Interviewer: Which surface does this antibody Fv cover? Its target is a CHAD domain-containing protein from Halorientalis.

Target sequence: MRQERTGIAKAHRQLLLASELTVDRRLAERLADLAHQVGELPADGQHRGTVRTIEAQLRDLGRDDHPDVRAAVDRARTLLVAYRDRPD

Starting Fv: VH: QVQLVQSGAEVKKPGSSVKVSCKASGGTLSNRFFSWVRQAPGQGLEYLGEVSVDYGLANYNKKFKGRVTITADKSTSTAYMELSSLRSEDTAVYYCARNRYVNLAIEFGLAYWGQGTMVTVSS VL: DVVMTQSPLSLPVTLGQPASISCRSSQSLLLKGGNTFLNWFQQRPGQSPRRLIYKLSNRDSGVPDRFSGSGSGTDFTLKISRVEAEDVGVYYCMQDLQLPYTFGQGTKLEIK

Predicted starting complex, target first:
């Protein structure tokens, strides 16, 4: 069972959606890069520092963008926080 | 323009497994999601799940309770769907489908479809 | 899961006349930014499904302009302005806002 990868798969998908929805090329590229970093996260949760760094970078992204872009980014952040905080 | 070509028809016994392949050609090579959809004879369409080709990250329809496994081989642009513990109710045409990638952006959804693979489960 | 409900399930039409197919979702497919995650597919007899319309009203490449999509957040319509013989088949609505993607039951269009 790959339950620990379910949150990563969903977060990754949300970041790609945000990248699709924005018309800001620089933001789209940055969101796609963060989606890549999320896609590389291991299942074991040993990279909490990396997750904190990704979440911090997402905190202000899309603030002035389309509401759907911000919503997708916020959903990804929620999923990443849950991934970081899960019991091991 | 993406072309999806699936493996040939299968006849299987209840309790066995089947693995169907779907090879993509053309189109962009990044941010690709292969999805699987089935259609029982005379019935509608039912979504099974998807896989991100670049990362091997899969999402499944919970209806199948872990009987389905969807994987991808990035180097050959091929997706696979394996369904285990087959029942007669699993008799269907299985389609692969893929998202579109336009102007450096992913478009989720089922833009491109394979020709379908008939899987027949009979005693 | 989002439930998609189509009507009618069977639609006999006269060649050259308009046709209209309804689809309803159990929850809104409209996001605050204006995107509506509703698609229409055509499946001709013996063929794979083909996407006609995506994001409510956008025609896919090669789809004739006699096909159009419209709707609200929960009520959607596919219109064929003048039905042709090649339009025979089953039409499905689908939502792709959230996983799993879900389809309507299908509407079988026949020439009477």
């Amino acid at each position: 069972m790959r339950q620990e990868r379910t949150g990563i798969a969903k977060a990754h998908r949300q970041l790609l959606l945000a990248s699709e929805l924005t018309v800001d090329r620089r933001l789209a590229e940055r969101l796609a890069d963060l989606a890549h970093q999320v896609g590389e996260l291991p299942a074991d949760g040993q990279h909490r520092g990396t997750v904190r760094t990704i979440e911090a970078q997402l905190r202000d992204l899309g603030r002035d963008d389309h509401p759907d872009v911000r919503a997708a980014v916020d959903r990804a952040r929620t999923l990443l926080v849950a991934y970081r905080d899960r019991p091991d | 323009q993406v072309q999806l070509v699936q493996s040939g028809a299968e006849v299987k016994k209840p309790g066995s497994s089947v693995k169907v392949s779907c090879k993509a050609s053309g189109g962009t090579l990044s941010n690709r999601f292969f999805s699987w959809v089935r259609q029982a004879p005379g019935q509608g369409l039912e979504y099974l799940g998807e896989v991100s080709v670049d990362y091997g990250l899969a999402n499944y329809n919970k209806k199948f309770k872990g009987r389905v496994t969807i994987t991808a081989d990035k180097s050959t642009s091929t997706a696979y769907m394996e369904l285990s513990s087959l029942r007669s109710e699993d008799t269907a045409v299985y389609y692969c489908a893929r998202n579109r990638y336009v102007n450096l952006a992913i478009e989720f959804g089922l833009a491109y479809w394979g020709q379908g693979t008939m899987v027949t489960v009979s005693s | 899961d989002v439930v998609m409900t189509q009507s009618p399930l069977s639609l006999p039409v006269t060649l050259g006349q308009p046709a209209s197919i309804s689809c309803r979702s159990s929850q809104s497919l409209l996001l605050k930014g204006g995107n509506t995650f509703l698609n229409w597919f055509q499946q001709r007899p013996g063929q794979s499904p083909r996407r006609l319309i995506y994001k409510l009203s956008n025609r896919d490449s090669g789809v004739p302009d006699r096909f159009s999509g419209s709707g609200s957040g929960t009520d959607f319509t596919l219109k064929i302005s003048r039905v042709e013989a090649e339009d025979v088949g089953v039409y499905y609505c689908m939502q792709d806002l959230q996983l799993p993607y879900t389809f309507g039951q299908g509407t079988k269009l026949e020439i009477k």

Designer: A largely helical surface, where leucines sit among histidines and charged residues. Every structure and outcome here is computed rather than measured. HC and LC mark the antibody's heavy and light chains, each numbered sequentially; residues without a chain label are the target's.

Interviewer: HC I106, in CDR-H3, rests against L16. Does HC I106Y outperform the start, our first template?

Designer: No, it is predicted to underperform. The mutant has no reliable pose, so I can only suggest that the ring is too bulky.

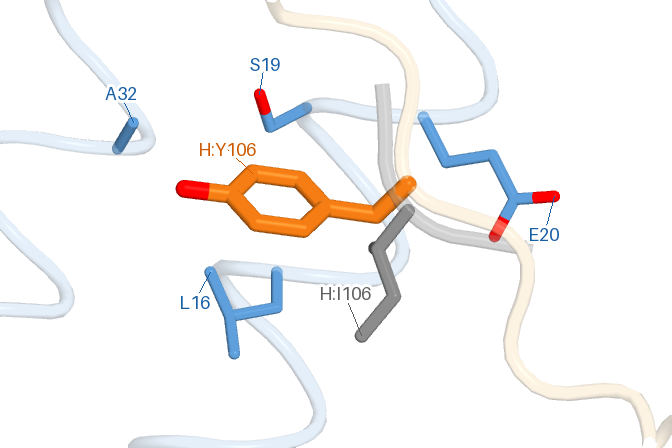
HC I106Y near L16 and E20, with the old side chain gray, the new one orange and target residues blue. The close-ups each come from a single predicted structure, whose polar contacts are dashed; the text follows the consensus of the predictions, so the two can differ.

Interviewer: In CDR-H2, HC Y55 touches H12, H36 and G39, hydrogen-bonding to H36, while HC L57 covers I8, A9 and H12. HC F108 in CDR-H3 spans R13, L16 and L17. Does HC Y55R + L57F + F108M gain or lose affinity?

Designer: It loses a great deal of predicted affinity and cannot be placed confidently. Three well-connected side chains change together, so none takes the blame alone.

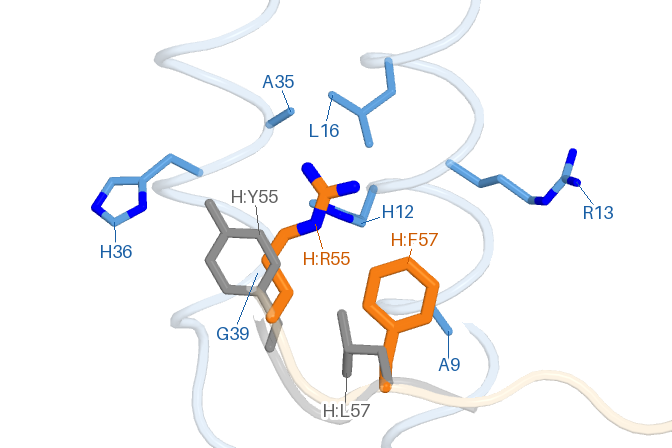
HC Y55R and HC L57F overlaid on the template's pose near A9, H12 and H36.

Interviewer: LC G33 in CDR-L1 makes a backbone hydrogen bond to D68. Would LC G33L be preferred?

Designer: No, neither is expected to bind better, so glycine stays. Leucine keeps the bond and adds contact with L21, H66 and D68, apparently without benefit.

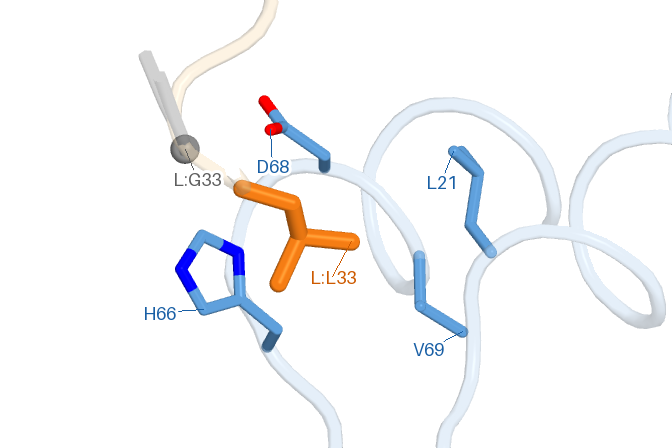
LC G33L beside L21, H66 and D68.

Interviewer: HC S52 in CDR-H2 grazes H12. In CDR-H3, HC L104 has no lasting contact and HC A105 just reaches E20. Does HC S52F + L104G + A105I retain, exceed or fall short of the template's binding?

Designer: It exceeds it in the prediction and becomes the template. Phenylalanine lies against H12 and L16, isoleucine meets E20, and glycine stays clear. The larger nonpolar side chains may bury more surface, though the three contributions cannot be separated.

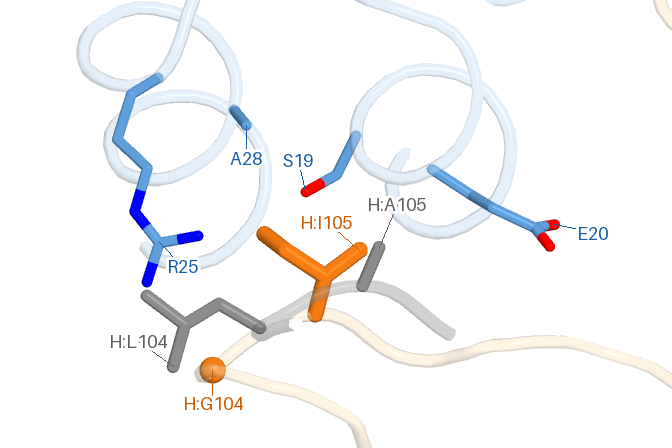
HC A105I and HC L104G near S19, E20, R25 and A28.

Interviewer: Back to HC I106, on L16. Any binding penalty from HC I106L?

Designer: None; it's a predicted bonus, and we carry it forward. Leucine only brushes L16 and E20. HC N31 picks up H36, but HC F52 loses L16, HC I105 loses E20, and HC E107 approaches the like-charged E20. These shifts don't readily explain the gain.

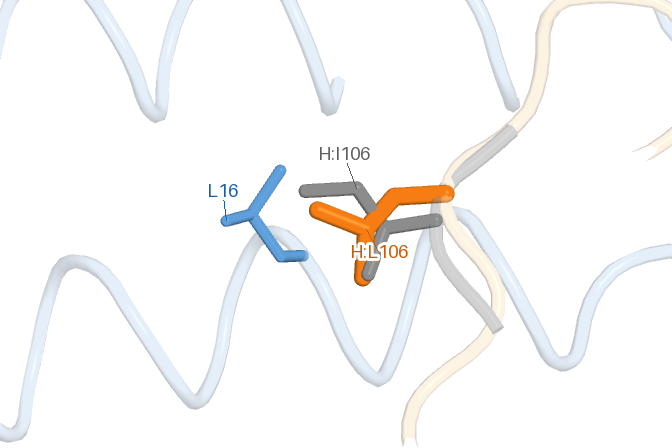
HC I106L beside L16.

Interviewer: HC F108 lies across R13, L16 and L17. Is HC F108L positive, negative or null for affinity?

Designer: Strongly negative, as modelled. Leucine holds only L17, and although some contacts form elsewhere, others are lost. The broad ring probably bridges this hydrophobic patch in a way a smaller side chain cannot.

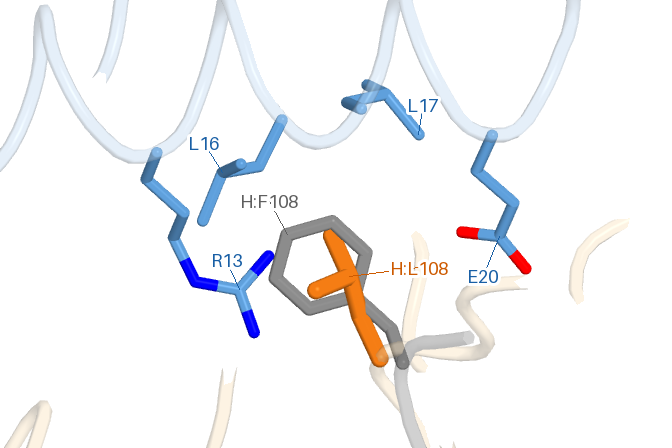
HC F108L with R13, L16, L17 and E20.

Interviewer: HC N31 in CDR-H1 touches H36, HC E107 in CDR-H3 sits near E20, and LC L99 in CDR-L3 leans on R13. Does HC N31S + HC E107D + LC L99V outperform the template?

Designer: No, it is predicted to underperform badly, with no dependable pose. All three side chains shorten, so lost reach is one possible cause.

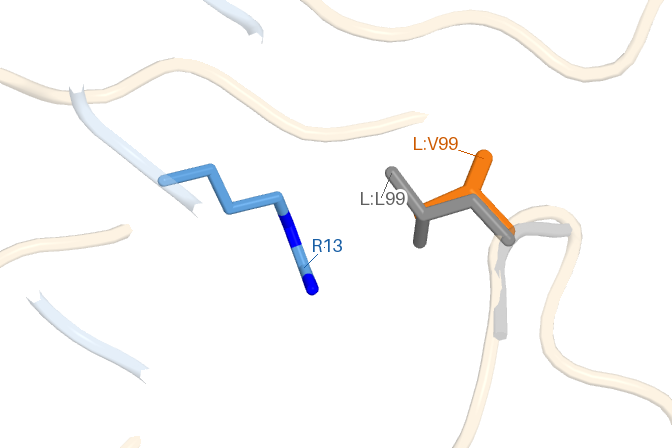
LC L99V overlaid on the template's pose beside R13.

Interviewer: HC F34 in CDR-H1 makes no consistent target contact. Does HC F34V gain or lose affinity?

Designer: It gains substantially in computed affinity and is the new template. Valine doesn't engage the target either, and LC L31 loses L21, so contacts don't explain it. Perhaps the smaller residue lets the binding loops settle differently.

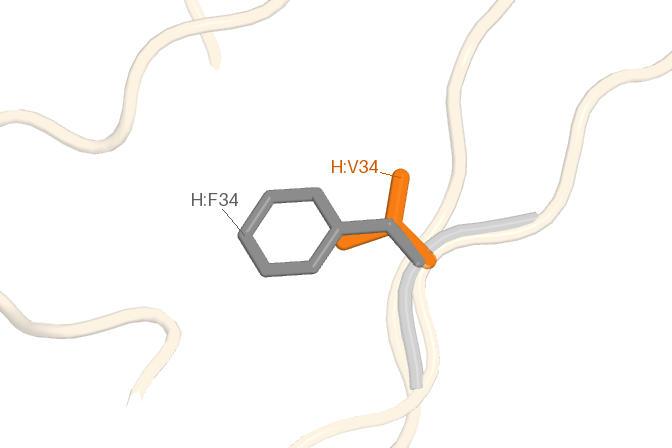
HC F34V, with no target residue near enough to draw.

Interviewer: HC Y55 now touches H12, H36, G39 and E40, with a hydrogen bond to H36 and a backbone one to R5. Would HC Y55M be preferred?

Designer: No, the template is expected to bind better. Methionine keeps the R5 bond and touches H36 and G39, but gives up H12, E40 and the H36 bond. Tyrosine's ring and hydroxyl seem suited to this partly polar patch.

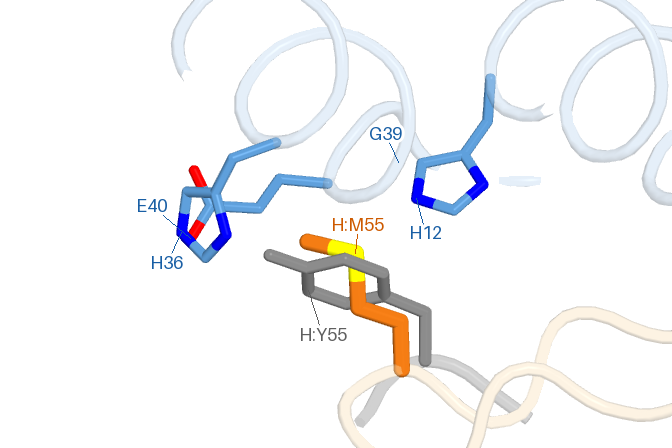
HC Y55M among H12, H36, G39 and E40.

Interviewer: HC E107 still sits near E20, acid beside acid. Does HC E107R retain, exceed or fall short of the template's binding?

Designer: It retains it, by prediction, and glutamate stays. Arginine settles against E20, yet reversing the charge brings no advantage, suggesting that the repulsion costs little.

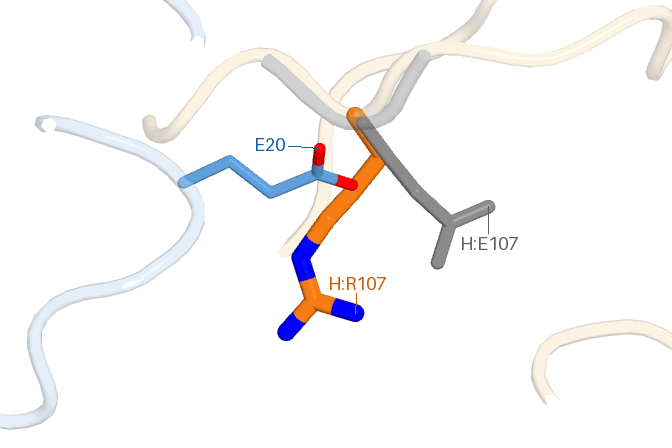
HC E107R beside E20.

Interviewer: LC L99 rests on R13. Any binding penalty from LC L99I?

Designer: None predicted, and no bonus either, so we keep leucine. Isoleucine also meets R13, though framework residue HC Y60 loses R2. An aliphatic side chain of equal size appears to serve as well.

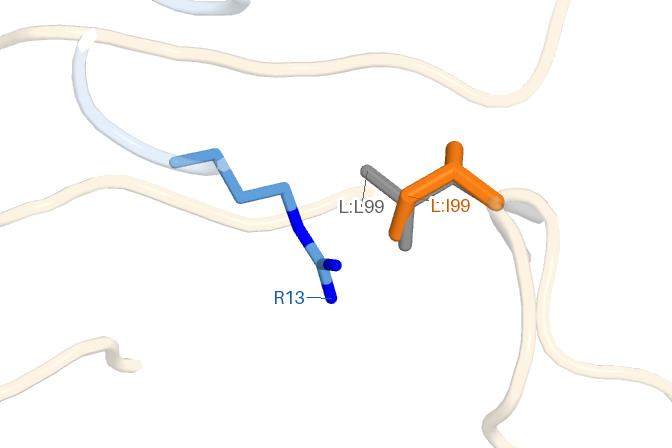
LC L99I beside R13.

Interviewer: At that same R13 contact, is LC L99F positive, negative or null?

Designer: Most likely negative, with a large predicted loss. Its pose is uncertain, but since isoleucine is tolerated, the ring may be too big or flat for the space.

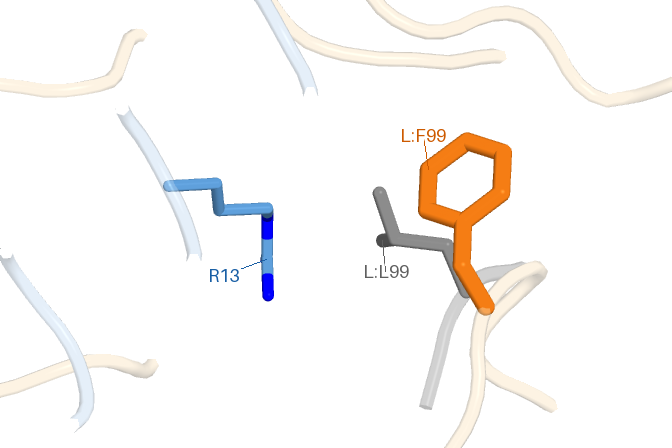
LC L99F overlaid on the template's pose beside R13.

Interviewer: LC K32 in CDR-L1 touches P67 and makes a backbone hydrogen bond to D68. Does LC K32E outperform the template?

Designer: No, it underperforms by a wide computed margin. Both contacts survive, which points toward charge: glutamate probably repels D68 where lysine complements it.

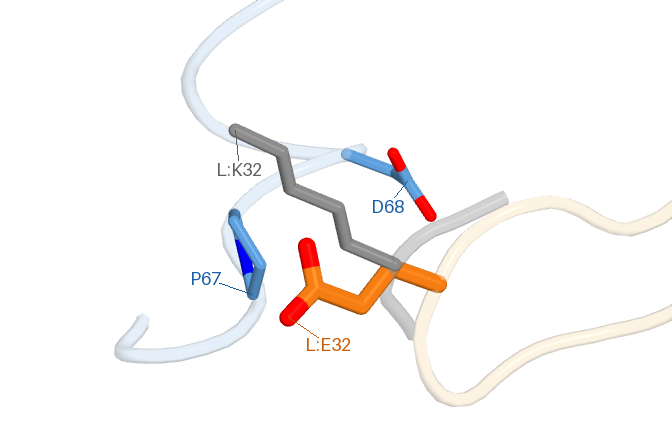
LC K32E beside P67 and D68.

Interviewer: In the current template HC F52 covers both H12 and L16, HC I105 meets A28, and LC N35 in CDR-L1 touches L21. Does HC F52S + HC I105H + LC N35S gain or lose affinity?

Designer: It loses heavily in the prediction. HC S52 hydrogen-bonds to H12 but leaves L16, HC H105 only skims S19 and A28, and LC S35 hardly reaches L21. HC N103 also loses its backbone bond to R25. Thinner packing across several sites is a plausible cause.

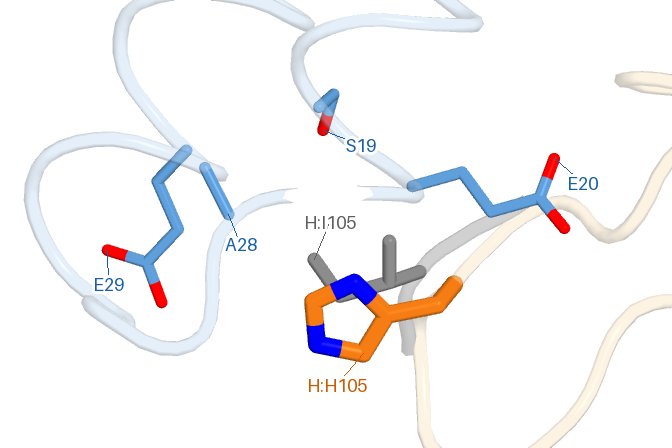
HC I105H near S19, E20, A28 and E29.

Interviewer: HC N103 in CDR-H3 makes that R25 bond, while HC D54 in CDR-H2 and LC L97 in CDR-L3 have no stable target contact. Would HC D54E + HC N103D + LC L97Y be preferred?

Designer: No, the template is predicted to bind far better. Without a trustworthy pose, I can't trace the loss to any one mutation.

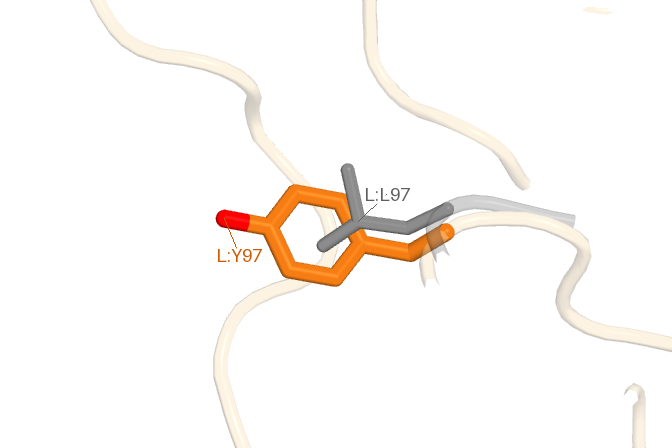
LC L97Y overlaid on the template's pose, with no target residue near enough to draw.

Interviewer: HC N103 bonds to R25, HC F108 covers R13, L16 and L17 with a backbone bond to E20, and LC G33 bonds to D68. Does HC N103L + HC F108I + LC G33S retain, exceed or fall short of the template's binding?

Designer: It falls far short, as modelled. All three backbone bonds persist and serine adds H66, but HC I108 misses L16. That echoes HC F108L, although the other mutations may contribute.

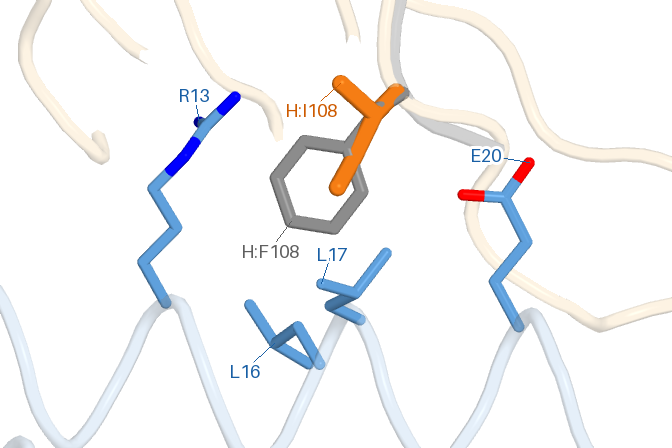
HC F108I with R13, L16, L17 and E20.

Interviewer: Which design ranks highest overall?

Designer: The template carrying HC F34V + S52F + L104G + A105I + I106L. It is predicted to bind far better than the start, with a confidently modelled interface.

Its sequence: VH: QVQLVQSGAEVKKPGSSVKVSCKASGGTLSNRFVSWVRQAPGQGLEYLGEVFVDYGLANYNKKFKGRVTITADKSTSTAYMELSSLRSEDTAVYYCARNRYVNGILEFGLAYWGQGTMVTVSS VL: DVVMTQSPLSLPVTLGQPASISCRSSQSLLLKGGNTFLNWFQQRPGQSPRRLIYKLSNRDSGVPDRFSGSGSGTDFTLKISRVEAEDVGVYYCMQDLQLPYTFGQGTKLEIK

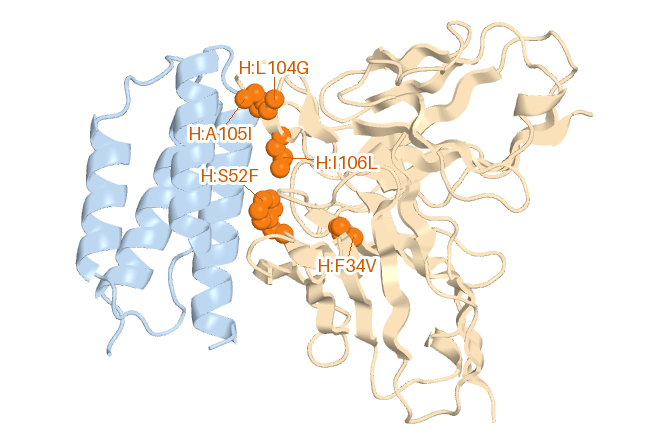
The whole final complex, with the target pale blue, the binder pale orange and side chains that differ from the start as orange spheres.

Interviewer: So what does this target want from a binder?

Designer: The predictions favor aromatic rings on its helices: phenylalanine at HC 108 across R13, L16 and L17, and tyrosine at HC 55 against H12 and H36. They also favor leucine at HC 106, valine at HC 34 despite its lack of target contact, and HC F52, HC G104 and HC I105 as a group.

Around that core, the model pairs HC E50 with R13 and LC K55 with E20 in salt bridges, though no mutant tests them. Lysine suits LC 32 near D68, and leucine or isoleucine suits LC 99. The predictions argue against an acid at LC 32, aromatic rings at HC 106 or LC 99, and trading the rings at HC 55 or HC 108 for smaller nonpolar side chains.